# Editing a helical minibinder against an AraC-type protein

The binder covered a mostly helical surface of its target, where aromatic and aliphatic side chains lay beside a cluster of charged ones. That target is an AraC-type DNA-binding protein from Alphaproteobacteria, possibly a single domain of it.

Target sequence: MLRPGDLGAEPWAAAGLRLLHLEADFAGPGGTAILSRLIEIVVIQAARRSVRVPGGRPAGFLAALTDPALSRALAAIHGAPERDWRVVDLARLAALSRAGFARRFAETVGATPIDYLTDWRLAKARALLSDTALSMDDIAERCGYRSVPSFTRRFKARFGKGPGAFRRSRPGA

Starting binder: SKEEKEKLKKEIEKTFEEAMAMREYMKIKEEEEEEKGGDDDFIFSFMIFLIILIFKLAILYIKYILL

Structure prediction before any mutation:
Amino acid sequence: MLRPGDLGAEPWAAAGLRLLHLEADFAGPGGTAILSRLIEIVVIQAARRSVRVPGGRPAGFLAALTDPALSRALAAIHGAPERDWRVVDLARLAALSRAGFARRFAETVGATPIDYLTDWRLAKARALLSDTALSMDDIAERCGYRSVPSFTRRFKARFGKGPGAFRRSRPGA
Amino acid sequence: SKEEKEKLKKEIEKTFEEAMAMREYMKIKEEEEEEKGGDDDFIFSFMIFLIILIFKLAILYIKYILL
Repeated sequence: MLRPGDLGAEPWAAAGLRLLHLEADFAGPGGTAILSRLIEIVVIQAARRSVRVPGGRPAGFLAALTDPALSRALAAIHGAPERDWRVVDLARLAALSRAGFARRFAETVGATPIDYLTDWRLAKARALLSDTALSMDDIAERCGYRSVPSFTRRFKARFGKGPGAFRRSRPGA
Repeated sequence: SKEEKEKLKKEIEKTFEEAMAMREYMKIKEEEEEEKGGDDDFIFSFMIFLIILIFKLAILYIKYILL
């Protein structure tokens, strides 16, 4: 069973860190190849431990990363969460029909595309609140909210407290 | 060069932001799974992606220092 702490102590994780160090010394096209091999190893290990997949197709977020269609949609969401993405836009990036994309994304990722985007925006907001001194205006803009009041309302609805209260309540902040 | 170093700095910042957002996304989903009382293996998929982002950060940072 792959657990959060397992990778820090495992022999293959230590080997991966050594390979990253060696690549830094030689900076060049070999770095891309080494990173690809490390990702492949991690994917294989996760697949060996993954839960059942209906119809034999891999499930879970990692499967979405290796799916060319879904990975393009995820990259768009992660790279520009502030953009007004609609399902049709993401489906076009994935080169799938709207219905086919929505079904495949939900089956693989475990959330609808819009629910994923919504939670990703709020996750980014939580990270910015914790790790930066950015103003509420700046955070709302970077996360795709048109106003601080709408950002505050959505954040509070999702997490039970406003973003200001969240920032003040962080331990060790 | 200065231009190369600045491009690396921007890429490091973007990758760091993505990694921190993924960490928070995992926390949100872990809280949902605890409320439902379930154990969902797809959360480990997000952890693996976070580790990949950390590896990418390490490579970029080493390149930045060496420039």

The binder's first helix ran along target W120, A123 and R126, while its second lay against target F61 and L62. Every structure and binding change described here was computed, and none was measured. Each variant was built from the current lead, initially the starting binder, and compared with it. Edited positions always belong to the binder.

## A21→D/Y25→I/F49→V/I59→W

In the first helix, A21 rested on target W120 and K124, and Y25 on target Y116, D119, W120 and A123. In the second, F49 met target F61, L65 and H78, while I59 grazed target L35.

The variant came out far behind in the prediction and was dropped. It could not be placed reliably on the target, so its contacts are unknown. Removing two aromatic rings while putting a charge beside a tryptophan could plausibly undo the interface.

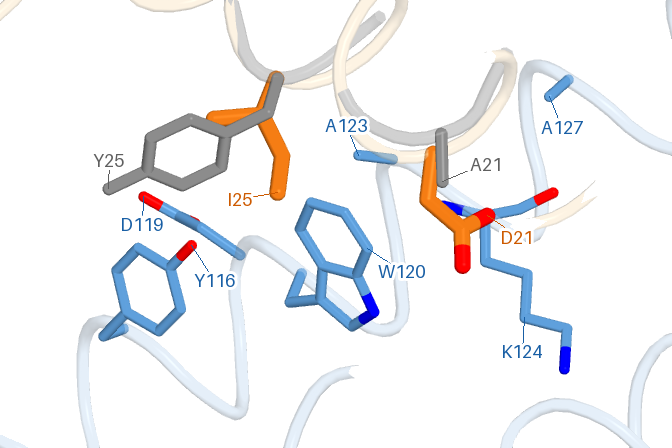
Y25→I and A21→D are overlaid on the earlier pose near target Y116, W120 and K124, with old side chains gray, new ones orange and target residues blue. Throughout, dashed lines are the polar contacts of just the one model drawn; only those that persist from model to model count as bonds in the text.

## R23→V/I48→Y

R23 formed a salt bridge with target D131, and I48 packed against target A46 and L62.

The prediction put this variant level with the current lead, which stayed. The binder shifted: V23 only brushed the target, Y48 found no lasting partner, and binder E18 lost its hydrogen bond to target H78. New packing of binder F16 on target L17, R18 and H21 may have offset the losses.

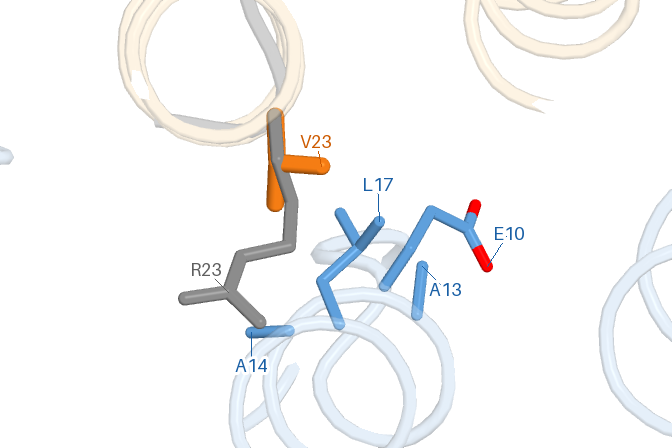
R23→V is shown near target E10, A13, A14 and L17, with the old binder overlaid on the new pose.

## A21→Q

The methyl group of A21 lay against target W120 and K124.

Glutamine came out behind in the prediction and was not kept. It retained both contacts and hydrogen-bonded to target W120, but binder R23 lost its salt bridge and binder S45 left target L62. The added bond may not have repaid the cost of fitting and desolvating an amide.

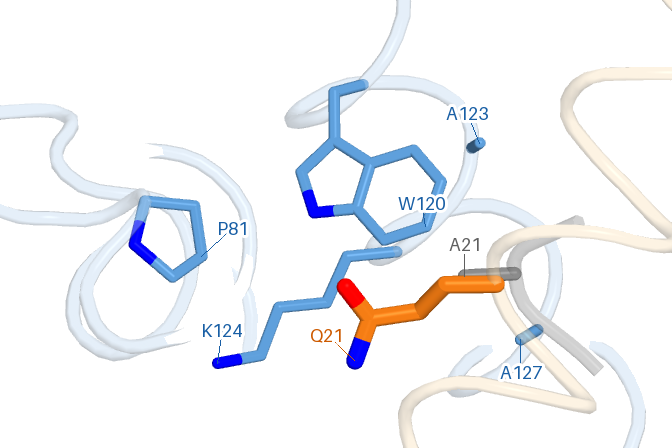
A21→Q is shown beside target W120, A123 and K124.

## A21→H/D41→M/F42→R/F55→S

Apart from A21, on target W120 and K124, these residues touched little. D41 had no stable partner, F42 skimmed target G60, F61 and V109, and F55 skimmed target L38.

The predicted result was a draw, leaving the current lead in place. H21 kept alanine's partners, M41 reached target R49 and V53, R42 hydrogen-bonded to the backbone of target G110, and S55 stayed clear. Losses elsewhere, including binder M22 against target F61, perhaps cancelled the gains.

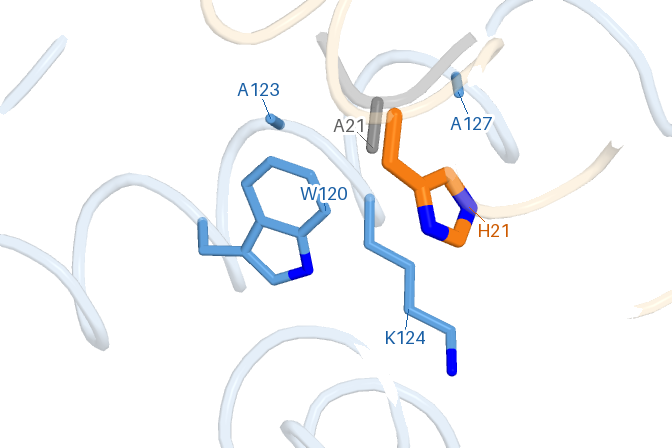
A21→H is shown beside target W120, A123 and K124.

## F49→Y

The ring of F49 packed on target F61, L65 and H78.

Tyrosine came out ahead in the prediction, and this variant became the current lead. Y49 kept all three partners, while a shift in pose brought binder K63 onto target F26. Tyrosine preserves aromatic packing and adds a polar tip, but no new hydrogen bond appeared, so the contacts explain the gain only in part.

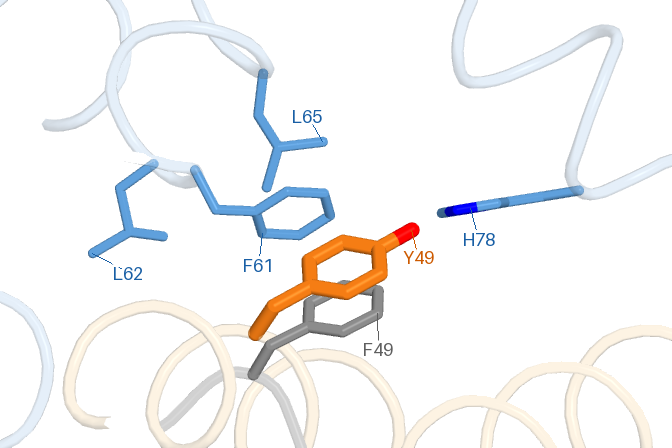
F49→Y is shown among target F61, L62, L65 and H78.

## F46→I

F46, in the second helix, had a single partner, target F61.

The change left the variant even in the prediction and was not adopted. I46 still packed on target F61, although the binder moved and traded some peripheral contacts. This position apparently needed no ring, since a branched hydrocarbon served equally well.

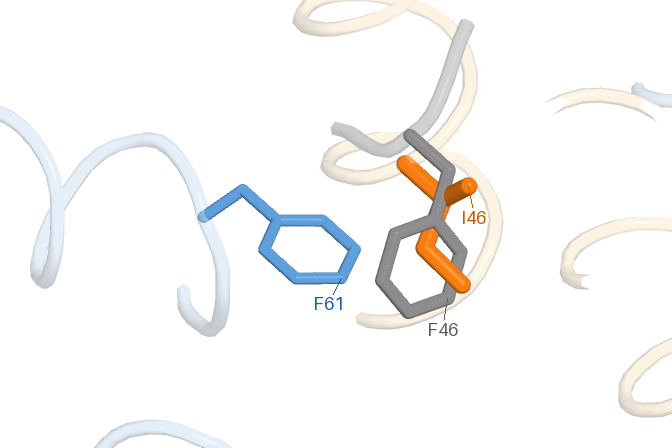
F46→I is shown against target F61.

## I28→L/E32→R/F46→Q/I62→R

I28 sat against target A123, R126 and F159. E32 paired with target R158 but lay near the like-charged target D119. F46 touched target F61, and I62 had no regular contact.

This set fell far behind in the prediction and was discarded. R32 exchanged one repulsion for another, pairing with target D119 while approaching target R158. L28 gave up target R126 for D119, and R62 reached target T32. Both Q46 and binder M22 lost target F61, and uncovering that ring may have been costly.

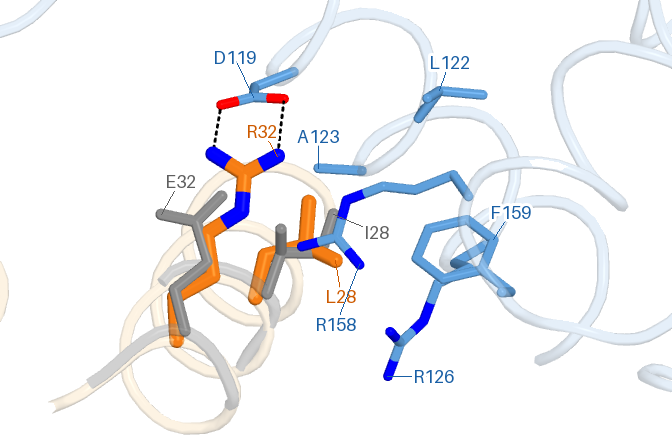
I28→L and E32→R are shown near target D119, A123, R126, R158 and F159.

## E18→R/A21→I/I51→L/K63→H

E18 packed on target H78 and W120 and hydrogen-bonded to the histidine. A21 touched target W120 and K124, I51 touched target V42, and K63 touched target F26.

The variant came out ahead in the prediction, and all four edits passed into the current lead. In the shifted pose, R18 kept the packing without the hydrogen bond, I21 added target A123, and L51 and H63 had no steady partners. Fuller nonpolar packing at position 21 is a reasonable explanation, though no edit was tested separately.

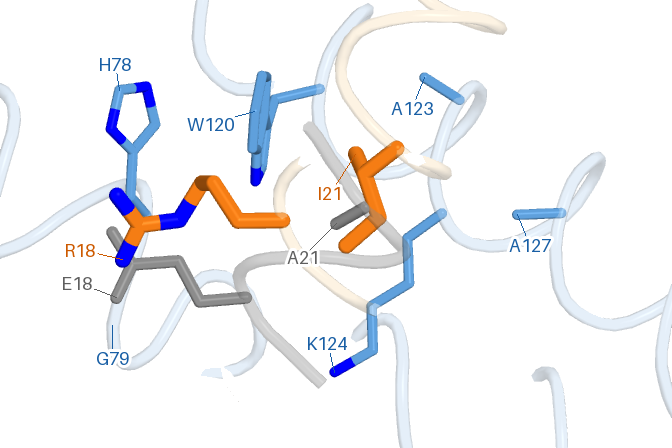
A21→I and E18→R are shown near target H78, W120, A123 and K124.

## I28→H

I28 lay against target A123, R126 and F159.

With histidine the design came out behind in the prediction, so isoleucine stayed. H28 touched target R158 and F159 but neither A123 nor R126. As the binder moved, its E24 and E31 lost salt bridges to target R170 and R126, respectively. A flat, polar ring probably fitted this site less well than an aliphatic chain.

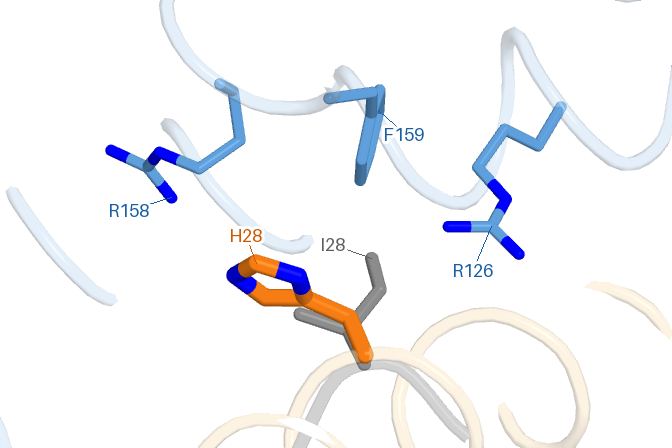
I28→H is shown near target R126, R158 and F159, with the old binder overlaid on the new pose.

## F42→Y/S45→E

In the current lead, F42 packed on target V109 and G110, while S45 only grazed the target from A59 to L62.

The pair moved ahead in the prediction and was carried forward. Y42 made no persistent contact, but E45 packed on target G60, F61 and L62 and hydrogen-bonded to the backbone of the last two. A carboxylate can accept bonds from exposed backbone amides, and glutamate reaches farther than serine. E45 is thus the likelier contributor, although the edits were not separated.

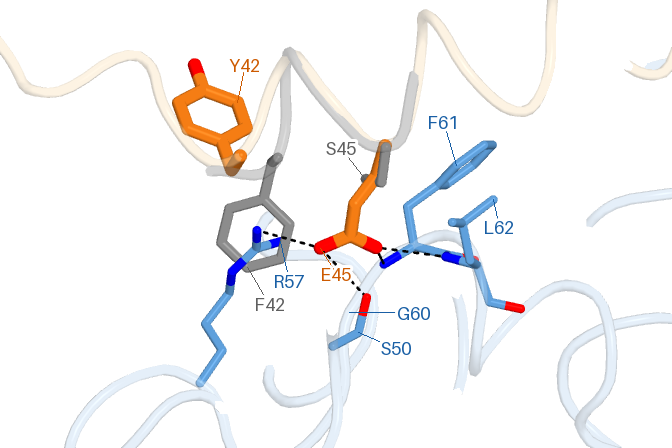
S45→E and F42→Y are shown near target G60, F61 and L62, with the old binder overlaid on the new pose.

## R18→F

R18 lay along target H78 and W120.

Phenylalanine came out far behind in the prediction and was rejected. F18 touched the same residues, but the pose changed, binder E17 lost its salt bridge to target K124, and binder E45 stopped packing on target F61. A rigid ring may have seated the helix differently from the flexible, polar-tipped glutamate and arginine.

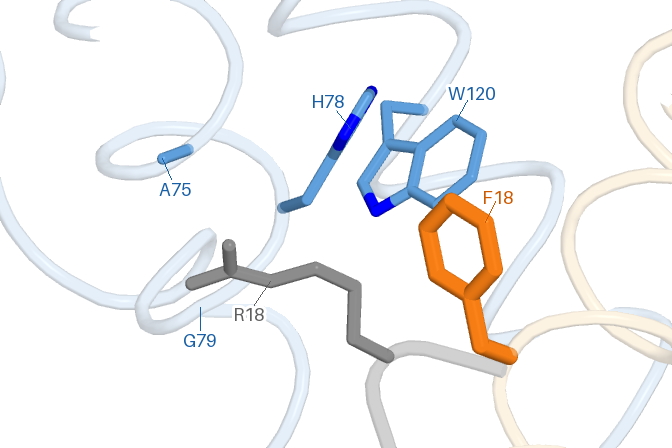
R18→F is shown beside target H78, G79 and W120.

## E24→G/Y25→F/F55→K/I59→L

E24 packed on target A123, R126 and A127 and formed salt bridges with target R126 and R170. Y25 covered target Y116, D119 and W120, I59 touched target I39, and F55 had no steady partner.

The prediction left this variant far behind, and it was set aside. G24 merely grazed target A123, F25 kept tyrosine's partners, and L59 slipped off target I39. K55 gained that residue and a salt bridge to target E40. Glycine is the natural suspect, since it removed two salt bridges and tends to destabilize helices.

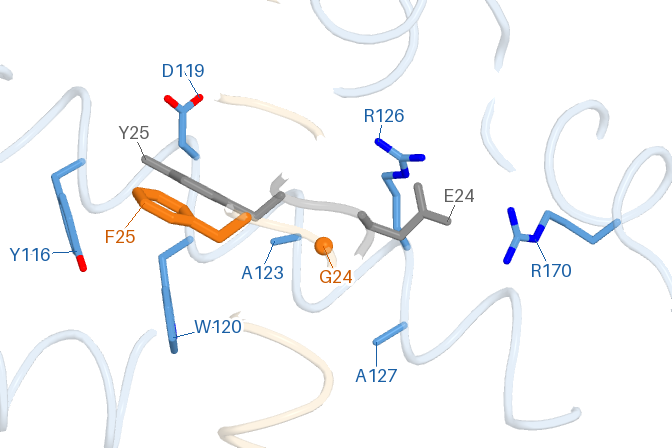
Y25→F and E24→G are shown near target Y116, W120, R126 and R170.

## I28→M

I28 again started against target A123, R126 and F159.

Methionine tied in the prediction and did not displace the current lead. It kept those partners and added target D119 and L122, but the shifted binder lost the packing of E45 on target F61 and of I52 on target V43. The site seemed to accept a longer, flexible nonpolar chain without rewarding it.

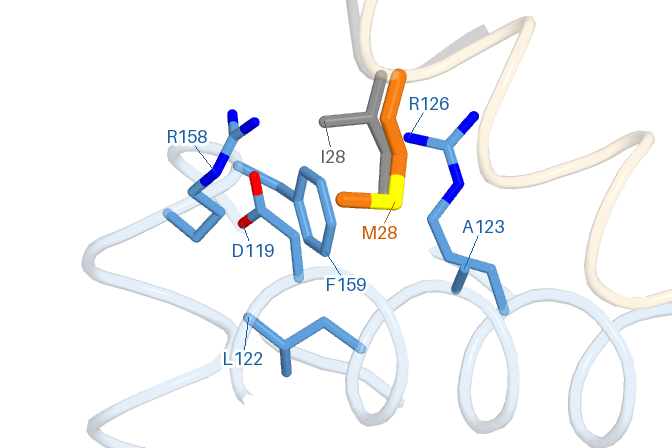
I28→M is shown among target D119, L122, A123, R126 and F159.

## E45→S/F46→K

E45 gripped target G60, F61 and L62 through packing and backbone hydrogen bonds, and F46 rested on target F61.

Together the edits came out far behind in the prediction, and neither was kept. Both new residues touched target F61, but the backbone bonds were gone. That loss probably mattered, as may the placement of a charge beside the ring.

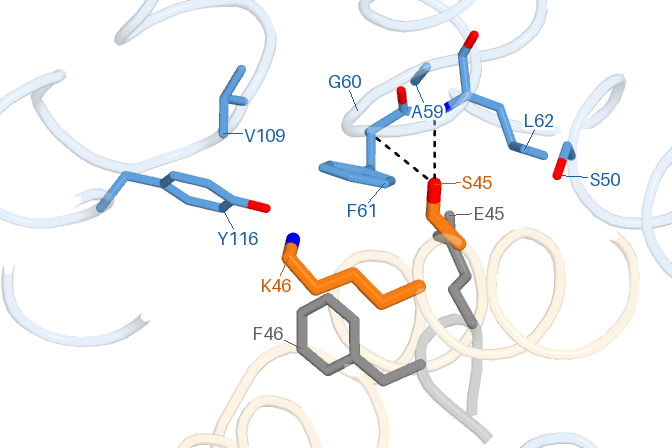
E45→S and F46→K are shown near target G60, F61 and L62.

## I28→V/E32→I/Y42→F/I59→V

I28 contacted target A123, R126 and F159, E32 paired with target R158, and I59 touched target I39. Y42 had no lasting contact.

The current lead survived, as the variant finished far behind in the prediction. V28 lost target A123, I32 touched target R158 without a salt bridge, and V59 barely reached the surface. F42 gained target G110, apparently too little to make up for shorter side chains and a missing charge pair.

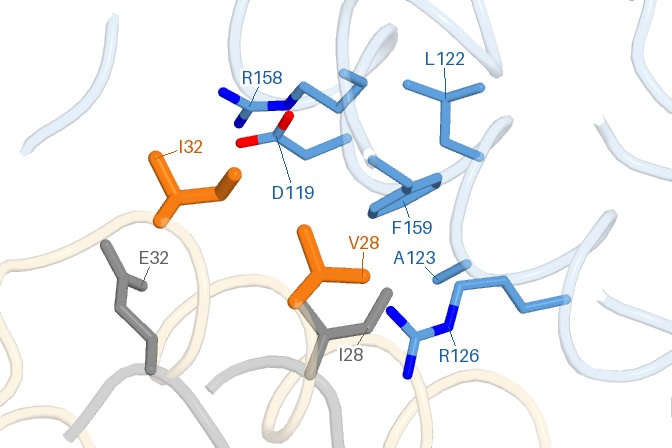
I28→V and E32→I are shown near target A123, R126, R158 and F159.

## R18→Q/Y25→F/I28→V/I59→S

R18 touched target H78 and W120, and Y25 touched target Y116, D119 and W120. I28 lay on target A123, R126 and F159, and I59 on target I39.

This combination came out behind in the prediction and went no further. Q18 lost target W120, V28 lost target A123, and S59 lost target I39, although F25 picked up target A123. Thinner packing at several sites is a likely cause.

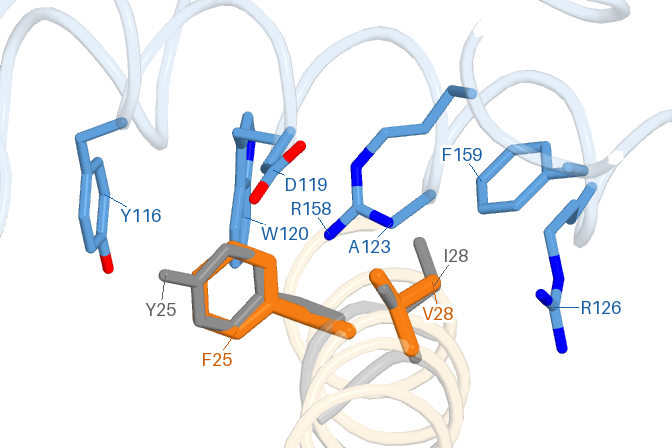
Y25→F and I28→V are shown near target Y116, W120, A123 and F159.

## E24→D/Y25→F

E24 bridged target R126 and R170 while packing on target A123, R126 and A127. Y25 lay over target Y116, D119 and W120.

These conservative edits put the variant behind in the prediction, so both were dropped. D24 held target A123 and R126 but lost A127 and R170, while F25 added target A123. Aspartate was probably too short to serve both arginines, though a cost from losing the tyrosine hydroxyl cannot be excluded.

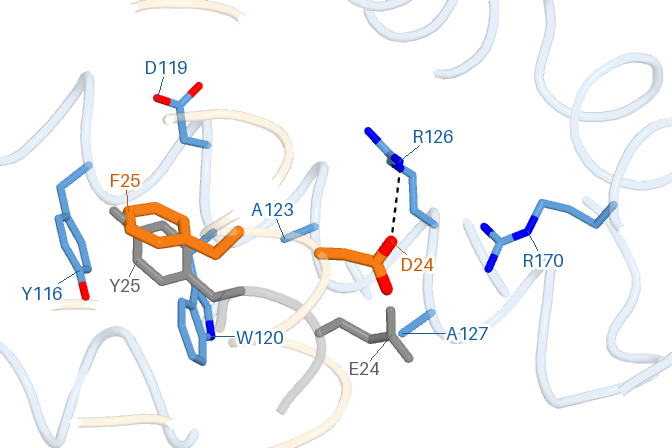
E24→D and Y25→F are shown near target Y116, W120, R126, A127 and R170.

## E17→D/M22→Y/R23→A/F55→Y

E17 formed a salt bridge with target K124, and M22 packed on target F61 and W120. Neither R23 nor F55 now had a regular partner.

In the prediction the variant came out far behind, and it was abandoned. D17 lost the salt bridge, A23 remained free, and Y55 reached target V43. Y22 kept methionine's partners, but the pose moved and binder E45, I52 and I59 each lost packing. The shorter acid and the bulkier ring could both have contributed.

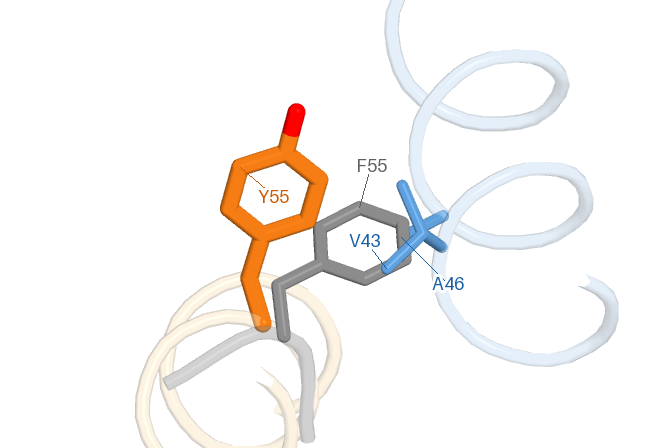
F55→Y is shown near target V43 and A46, with the old binder overlaid on the new pose.

## I21→L/E31→I/Y42→Q/I59→K

I21 packed on target W120, A123 and K124, E31 paired with target R126, and I59 touched target I39. Y42 had no stable partner.

The variant ended far behind in the prediction and was not retained. L21 lost target A123, I31 only brushed target R126, and K59 moved to target T32. Q42 hydrogen-bonded to the backbone of target V109, which presumably did not compensate for the lost packing and salt bridge.

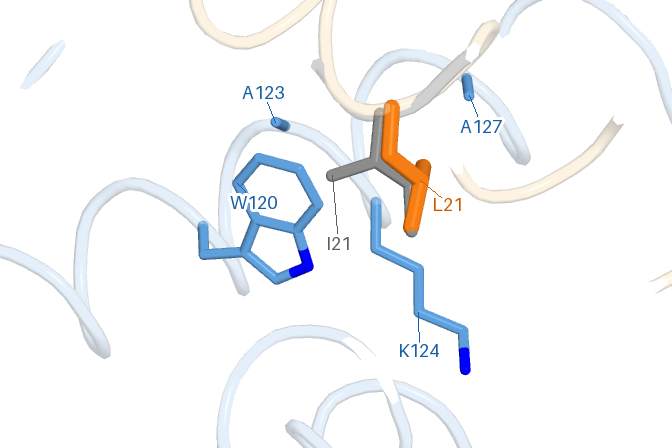
I21→L is shown beside target W120, A123 and K124.

## The final design

The best design overall carried E18→R/A21→I/F42→Y/S45→E/F49→Y/I51→L/K63→H. It came out far ahead of the starting binder in the prediction, with a confidently modelled interface.

Final binder: SKEEKEKLKKEIEKTFERAMIMREYMKIKEEEEEEKGGDDDYIFEFMIYLLILIFKLAILYIHYILL

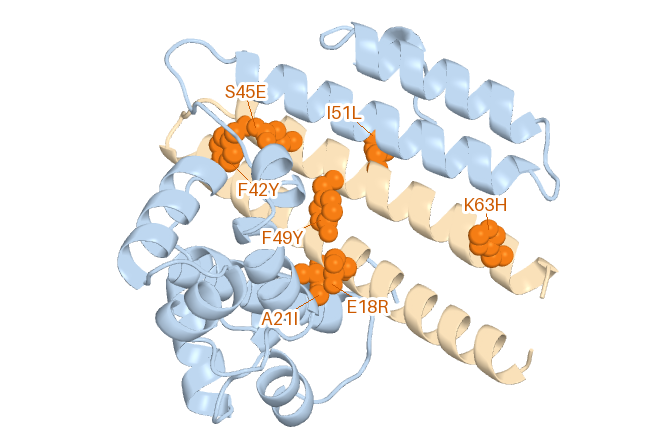
The final complex is shown with the target pale blue, the binder pale orange and the side chains that differ from the start as orange spheres.

## What this target wants from a binder

On the binder's first helix, the predictions favor close packing around target W120: arginine at 18, isoleucine at 21, methionine at 22 and tyrosine at 25. Position 28 suits isoleucine or methionine against target A123, R126 and F159. Glutamates at 17, 24, 31 and 32 pair with the target's K124, R126, R170 and R158.

On the second helix, they favor glutamate at 45 to bind the backbone of target F61 and L62, a nonpolar residue at 46, and tyrosine at 49 against target F61 and L65. Isoleucines at 48, 52 and 59 extend the packing.

The clearest things to avoid, each tested alone, are phenylalanine at 18, glutamine at 21 and histidine at 28. Combined edits also argue, less directly, against shortening or removing the glutamates, putting polar residues at 46, and replacing the isoleucine at 59. Throughout, an added contact was no guarantee of better predicted binding, especially when established contacts were lost elsewhere.